The target was the biotin attachment protein from Thermoprotei.

Target sequence: MIREIVVPKDLWPRRGDWRGKIINIYVSEGDKVSSGDQLFEIEIEKAVLVIESEHNGVIKKILVKPGDDVRPGDPVMIIETSDD

Starting nanobody binder, numbered sequentially along the chain: EVQLVESGGGVVQPGGSLRLSCAASGSIRSIPSMAWYRQAPGKQRELVALITRKGKDYSADSVKGRFTISRVNAKDTVYLQMNSLRPEDTALYYCYMRSFDGDGWREYWGQGTLVTVSS

Predicted structure:
């Protein structure tokens, strides 16, 4: 199943039209990943968060690069999952 | 209430082309992605193509090289150009948009437009 991996919306510390920044991307297109593997790192205000895979699968597309401004719900990656 | 309206579906012979379009009936604030999904009888809905507000795009392997997604941000409009159509492309095609308005996350689905590829 093909899924979007997005910037989490429920981690924002307050309401408003705010932005985060992509700090690191730990995977490449074509990489096989497992649930719990680190995918990317974002900075929200002064907090740095690592986003992990919720699924086993293969990274099909990376839609951002380090330094990009991002908002909640922005697609970061496309994954083809093997555990559904 | 904002609604997504698809158009451009129809019946076409194998090898033919169709262009799907989708527009919002009102203004949707800050749309990070626009996409097309499809669902064939007896199958799960699958992502066909996606395009970000910055123009980065993805297409499923099954349609890569045949389908092209595009968007016009000023009109909240997304298109799917479908070339070299095959019988296995027969499905109900859904427009999908997502927004974040500062108060919450919202998803918008169209009602679907039917594409039938048959000889």
């Amino acid at each position: 199943m093909i899924r979007e991996i997005v910037v989490p919306k429920d981690l924002w510390p307050r309401r408003g039209d705010w932005r985060g920044k992509i700090i690191n991307i730990y995977v490449s297109e074509g990489d096989k990943v497992s649930s719990g593997d680190q995918l990317f790192e974002i900075e929200i205000e002064k907090a740095v968060l690592v986003i992990e895979s919720e699924h086993n699968g293969v990274i099909k597309k990376i839609l951002v690069k380090p330094g990009d401004d991002v908002r909640p719900g922005d697609p970061v990656m496309i994954i083809e999952t093997s555990d559904d | 209430e904002v609604q997504l309206v698809e158009s451009g579906g129809g019946v076409v012979q194998p090898g033919g082309s169709l262009r799907l379009s989708c527009a919002a009936s009102g203004s949707i604030r800050s749309i990070p992605s626009m996409a097309w999904y499809r669902q064939a009888p007896g199958k799960q809905r699958e992502l066909v193509a996606l395009i970000t507000r910055k123009g980065k795009d993805y297409s499923a392997d099954s349609v890569k090289g045949r389908f092209t997604i595009s968007r016009v941000n000023a009109k909240d409009t997304v298109y799917l150009q479908m070339n070299s159509l095959r019988p296995e492309d027969t499905a109900l095609y859904y427009c999908y948009m997502r927004s974040f308005d500062g108060d919450g996350w919202r998803e918008y689905w169209g009602q679907g437009t039917l594409v039938t590829v048959s000889s």

All structures and binding outcomes described here were predicted by computation, and none came from an assay.

## Candidate 1

The first candidate combined K54L and F100L. Binder K54, in CDR2, had grazed target D68 and D69, while F100, in CDR3, had rested against target W12 and P72. In terms of predicted binding, the pair made the binder superior to the starting design, and this candidate became the parent for further changes.

L54 settled against target D68, and L100 against target W18, R71 and P72. Binder R53 also gained contact with target R71, and W105 a backbone hydrogen bond to target K9. The leucines may have fitted this surface more closely, although their contributions could not be separated.

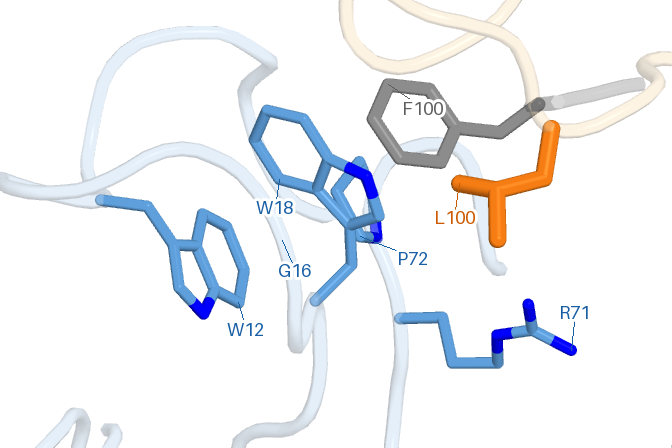
F100L is shown near target W12, W18, R71 and P72, with the old side chain gray, the new one orange and target residues blue. Here and below, any dashes link polar atoms that lie close in one sampled model; the text follows the consensus of the predictions, so the two can differ.

## Candidate 2

K56A and W105I came next. Binder K56, in CDR2, had touched target L63 and lain near the like-charged target K61. W105, in CDR3, had contacted target V6, K9, P72 and G73. With both replacements in place, predicted binding was stronger than for the parent, and both were carried forward.

A56 still touched target L63, while I105 retained only target P72 and G73. Relief of the repulsion between lysines was a plausible explanation, but neither replacement was tested alone.

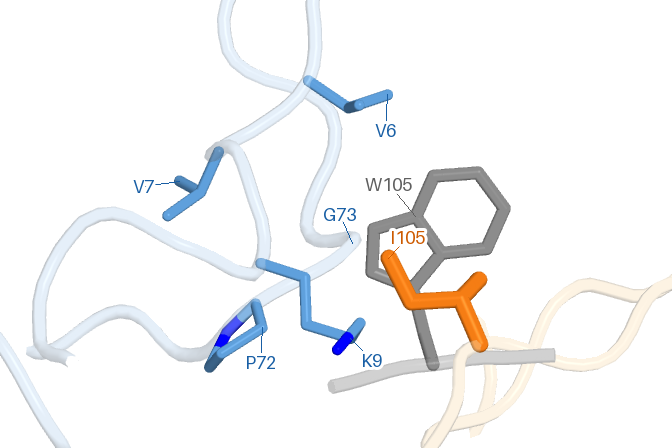
W105I is shown with target V6, K9, P72 and G73.

## Candidate 3

L54I was paired with Y58H, both in CDR2. Binder L54 had lain against target D68, and Y58 against target K61 and I78. According to the prediction, this variant bound worse than the parent.

I54 only brushed target D68, whereas H58 kept the tyrosine's partners. Either the different branching of isoleucine or the smaller, more polar histidine ring could have loosened the fit.

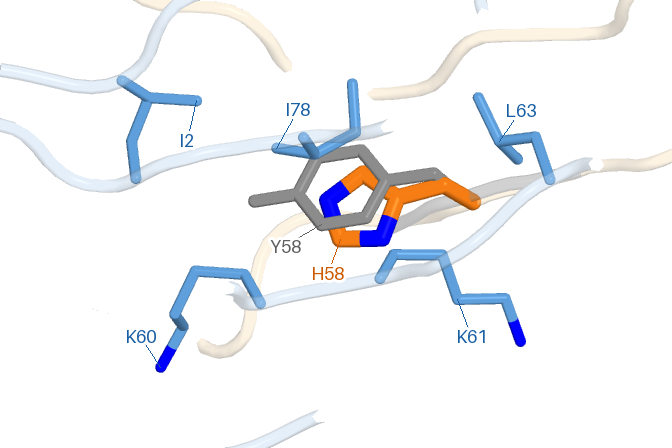
Y58H is shown with target I2, K61 and I78.

## Candidate 4

This candidate carried L50H in CDR2 and D103W in CDR3. Binder L50 had contacted target E4 and P75, and D103 had scarcely reached target K9. Were the binder to take on both, the predicted result would be a large loss of binding.

H50 formed a hydrogen bond to target E4 and stayed against P75, while W103 grazed target R15. The new bond may not have repaid the cost of burying a polar ring, though the tryptophan could also have been responsible.

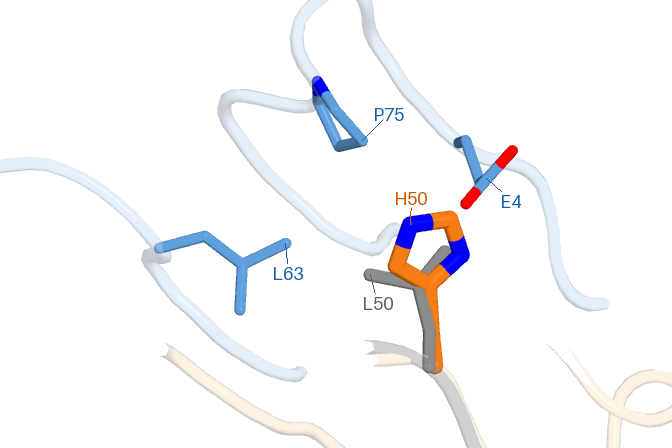
L50H is shown with target E4, L63 and P75.

## Candidate 5

Y58N alone replaced the binder tyrosine that lay against target K61 and I78. For predicted binding, it left the binder far inferior to the parent.

N58 touched the same residues. Elsewhere, binder P32 gained contact with target G73, and L54 lost target D68. A small amide probably could not match the tyrosine ring in covering the isoleucine and the hydrocarbon stem of the lysine.

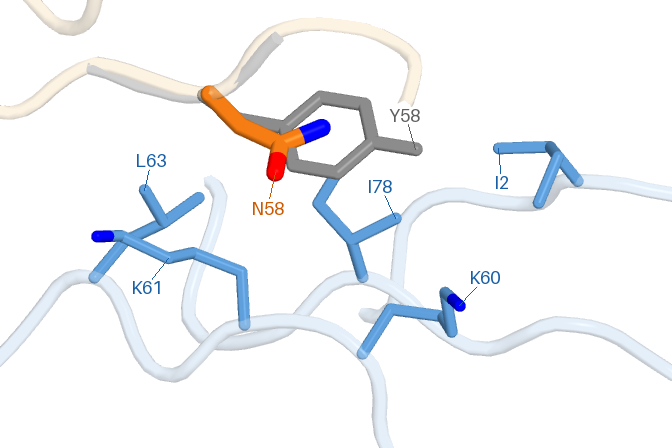
Y58N is shown with target I2, K61 and I78.

## Candidate 6

D57T altered a binder CDR2 residue that had only skimmed target K61 and L63. With it in place, computed binding was about the same as for the parent, which was retained.

T57 remained just as peripheral, although binder I105 picked up target K9. The negative charge at position 57 apparently contributed little.

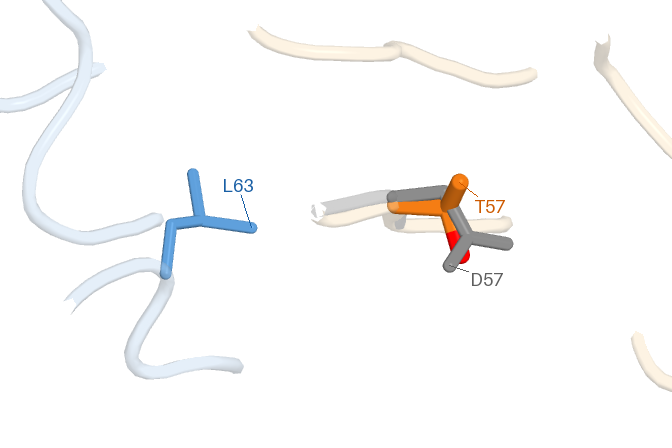
D57T is shown with target L63.

## Candidate 7

L54P and L100A replaced the binder leucines touching target D68 and P72, respectively. The variant was predicted to bind worse than the parent.

P54 had no lasting target contact, while A100 still reached target P72. Binder T52 lost target P75, and I105 gained target K9. Reduced nonpolar surface or proline's constraint on the CDR2 backbone could have accounted for the decline.

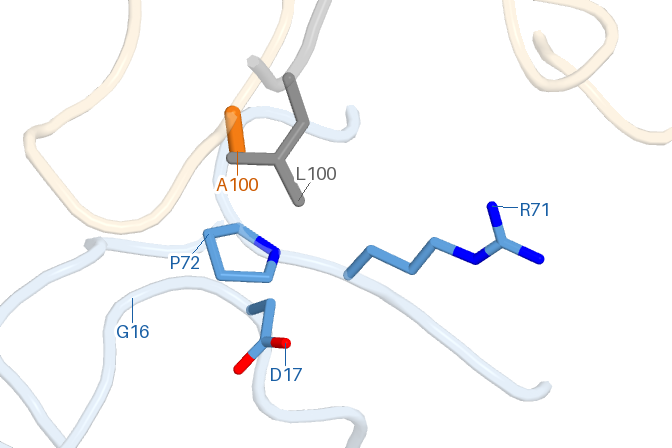
L100A is shown with target R71 and P72.

## Candidate 8

D57R was combined with I105P. Binder D57 had lain at the fringe of target K61 and L63, and I105 against target P72 and G73. Adopting both was expected to bring essentially no change in binding, and the parent was kept.

R57 stayed at the fringe, while P105 preserved the isoleucine's contacts and added target K9. Unless the effects cancelled, position 57 tolerated charge reversal and position 105 accepted another compact nonpolar residue.

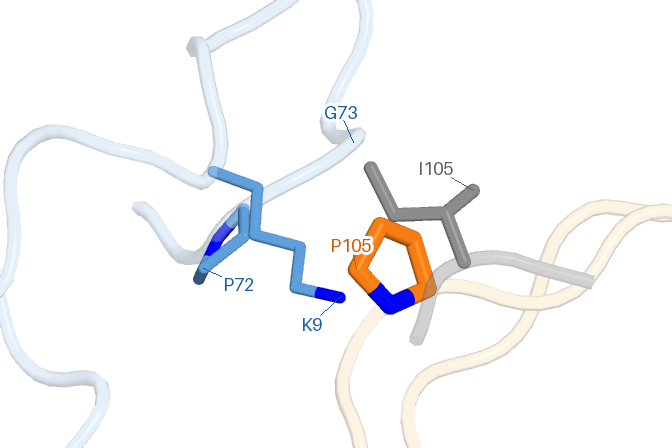
I105P is shown with target K9, P72 and G73.

## Candidate 9

P32L changed a binder CDR1 residue with no consistent target contact. In modelled binding, it made the binder superior to the parent, and the candidate became the new parent.

L32 reached target R71 and G73. Binder I105 gained target K9, while L50 lost target P75 and L100 lost target P72. The longer side chain probably covered a part of the target loop that proline could not reliably reach.

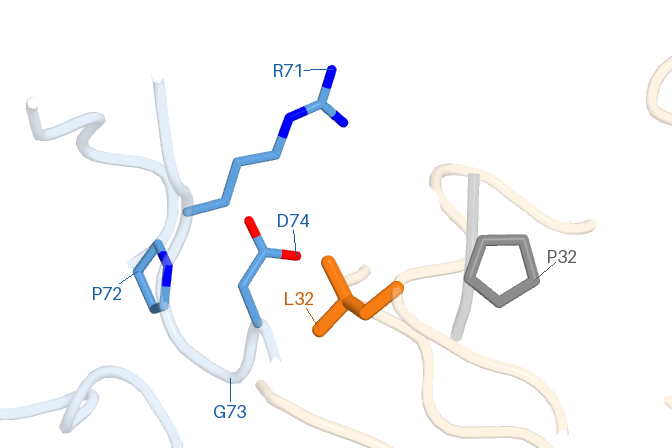
P32L is shown with target R71, P72, G73 and D74.

## Candidate 10

L50R and I105P were introduced together. Binder L50 had touched target E4, and I105 target K9 and P72. With these replacements, predicted binding was far weaker than for the parent.

No reliable bound arrangement emerged, so new contacts could not be assigned. Because I105P had been tolerated in candidate 8, suspicion fell on R50, which may have been too long and charged for its site despite the nearby target glutamate.

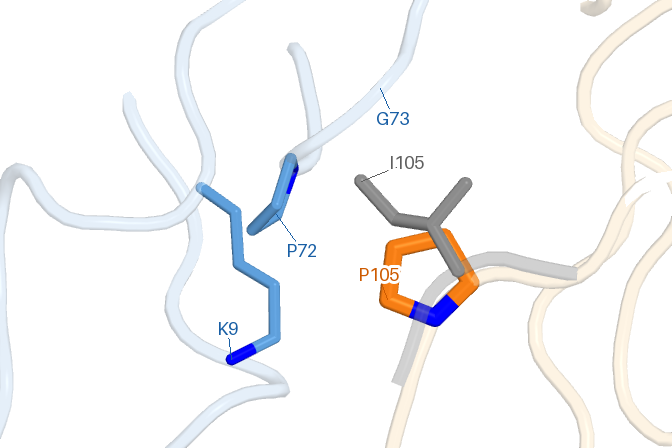
I105P is shown with target K9, P72 and G73, with the variant laid onto the earlier design's pose.

## Candidate 11

T52E and Y58W both lay in CDR2. Binder T52 had contacted target L63 and P75, and Y58 target I2, K61 and I78. The prediction had this variant binding far worse than the parent.

E52 kept target P75 but lost L63, and W58 retained the tyrosine's partners. A carboxylate on a nonpolar patch, an oversized ring, or both may have been the cause.

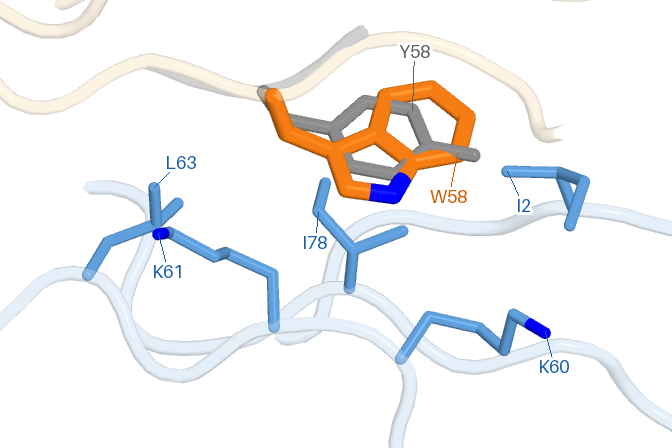
Y58W is shown with target I2, K61 and I78.

## Candidate 12

T52S removed a methyl group from the binder threonine touching target L63 and P75. Were the binder to take it on, predicted binding would stay about level, so the parent stood.

S52 held target P75 but no longer reached L63. That contact thus seemed dispensable, and its loss alone was unlikely to explain candidate 11.

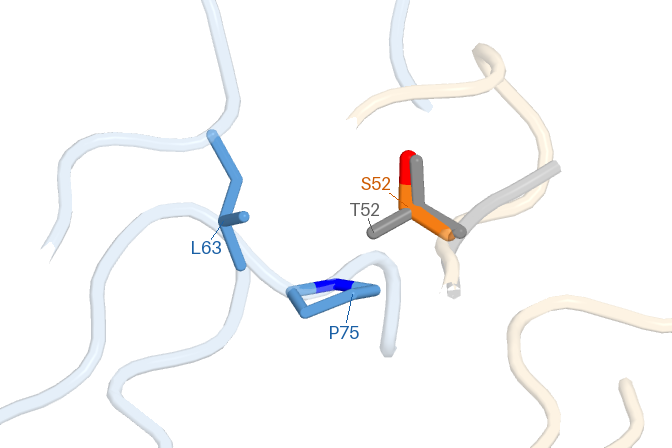
T52S is shown with target L63 and P75.

## Candidate 13

S30G in CDR1 accompanied D101L in CDR3. Binder S30 had hydrogen-bonded to target R71, whereas D101 had no regular partner. In computed binding, the pair put the binder on par with the parent and was not kept.

Neither new residue engaged the target steadily. Binder R53 added close contact with target D74, L100 regained target P72, and I105 lost it. The serine's hydrogen bond appeared to be minor or readily compensated.

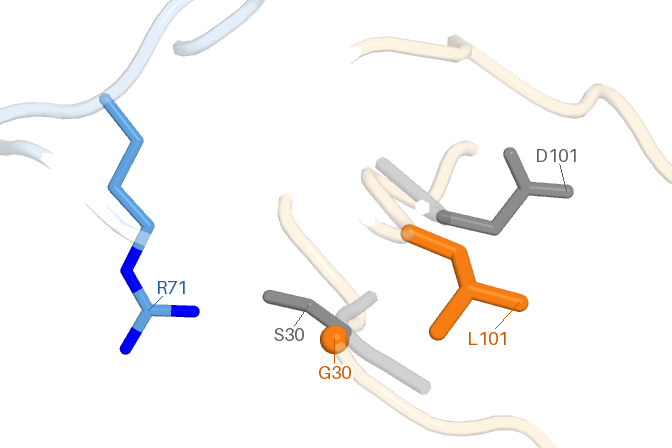
S30G and D101L are shown with target R71.

## Candidate 14

R53Y replaced a binder CDR2 arginine that formed a salt bridge with target D74, hydrogen-bonded to the target D69 backbone and lay against target R71 despite their like charges. With tyrosine in place, predicted binding was weaker than for the parent.

Y53 kept only the contact with target R71. Binder CDR1 contacts also shifted, with S30 and L32 releasing target R71 and I31 gaining a backbone hydrogen bond to it. Losing the arginine's polar interactions probably outweighed any relief from repulsion.

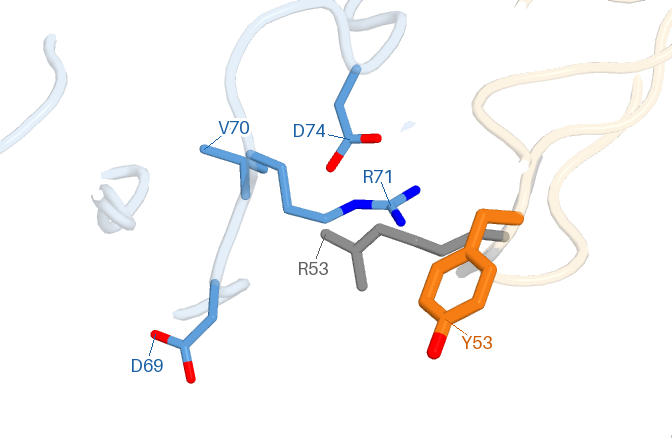
R53Y is shown with target D69, R71 and D74.

## Candidate 15

R53K kept the positive charge at the binder position linking target D69, R71 and D74. According to the prediction, the variant bound far worse than the parent.

The model could not place it on the target with confidence. Charge alone evidently did not suffice. Arginine's flat guanidinium group can donate hydrogen bonds in several directions and stack against another arginine. Tyrosine may have preserved some stacking, whereas lysine would have retained the repulsion without that benefit.

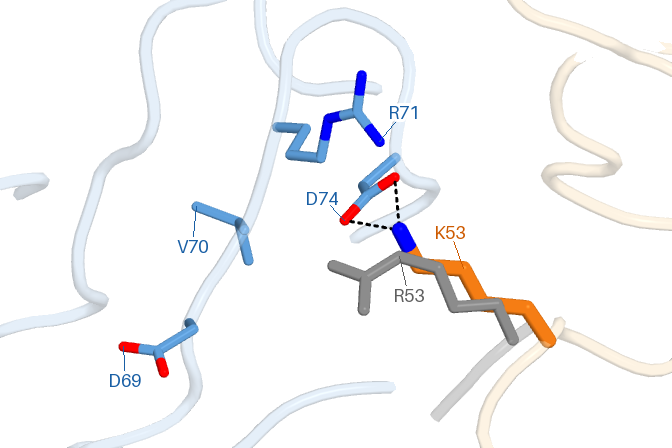
R53K is shown with target D69, R71 and D74.

## Candidate 16

L50R was paired with R98I. Binder L50 had touched target E4, while R98, in CDR3, had formed a salt bridge with that glutamate and contacted target G73. Taking on both was predicted to cause a large loss of binding.

The complex had no dependable predicted geometry. An arginine at position 50 apparently could not substitute for the one at 98, but since candidate 10 also carried L50R, the separate cost of R98I remained unknown.

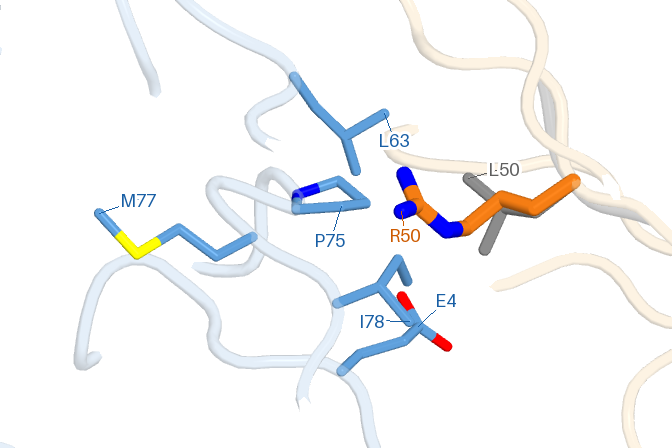
L50R is shown with target E4, L63 and P75, with the variant laid onto the earlier design's pose.

## Candidate 17

I31A shortened a binder CDR1 residue that made no sustained target contact. For expected binding, it left the binder on par with the parent and was not adopted.

A31 likewise stayed clear of the target. Nearby contacts rearranged, as binder S30 lost its bond to target R71, L32 moved from target R71 to D74, and S33 exchanged target P75 for a hydrogen bond to E4. CDR1 seemed to have several comparable ways to sit.

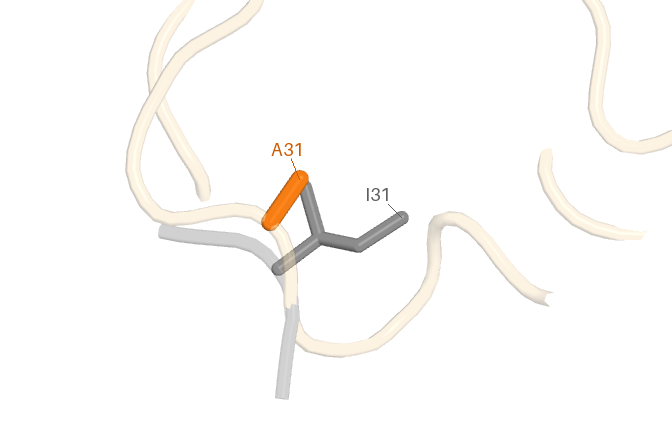
I31A is shown with no target residue close enough to be drawn.

## Candidate 18

Y58R was combined with R98L. Binder Y58 had covered target I2, K61 and I78, and R98 had paired with target E4 and touched G73. With both in place, predicted binding was far weaker than for the parent.

The binding mode was too uncertain to assign contacts. R58 would have brought positive charge toward target K61, and L98 could not form the salt bridge, so either might have been damaging.

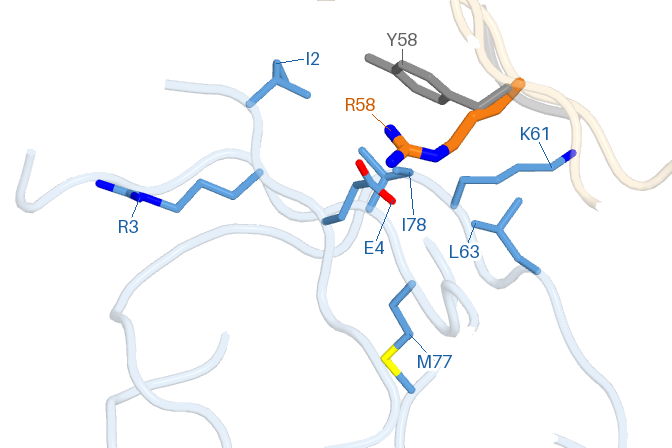
Y58R is shown with target I2, K61 and I78, with the variant laid onto the earlier design's pose.

## Final design and target preferences

Candidate 9 was the best design overall. It carried P32L, K54L, K56A, F100L and W105I, and was predicted to bind far better than the starting nanobody, with a confidently modelled interface.

Final sequence: EVQLVESGGGVVQPGGSLRLSCAASGSIRSILSMAWYRQAPGKQRELVALITRLGADYSADSVKGRFTISRVNAKDTVYLQMNSLRPEDTALYYCYMRSLDGDGIREYWGQGTLVTVSS

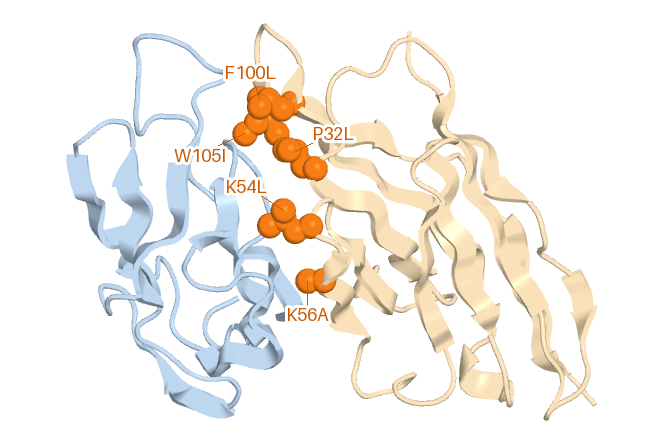
The whole final complex is shown with the target pale blue, the binder pale orange and the side chains that differ from the start as orange spheres.

The predictions favored arginine at binder position 53, bridging target D69 and D74, tyrosine at 58, covering target I2, K61 and I78, and leucine at 32, beside target R71 and G73. Single replacements supported each preference. Evidence from paired changes also favored leucine at 50 and arginine at 98, both facing target E4, along with leucine at 54 and 100, alanine at 56 and a compact nonpolar residue at 105. The salt bridge from binder D61 to target K60 was present in the final design but went untested.

A small hydroxyl-bearing residue suited binder position 52, and positions 30, 31, 57 and 101 tolerated the changes tried. The predictions argued against replacing R53, even with lysine, or Y58, even with another aromatic residue. Less directly, they disfavored removing R98, placing polar or charged side chains at 50, and introducing glutamate at 52 or keeping lysine at 56.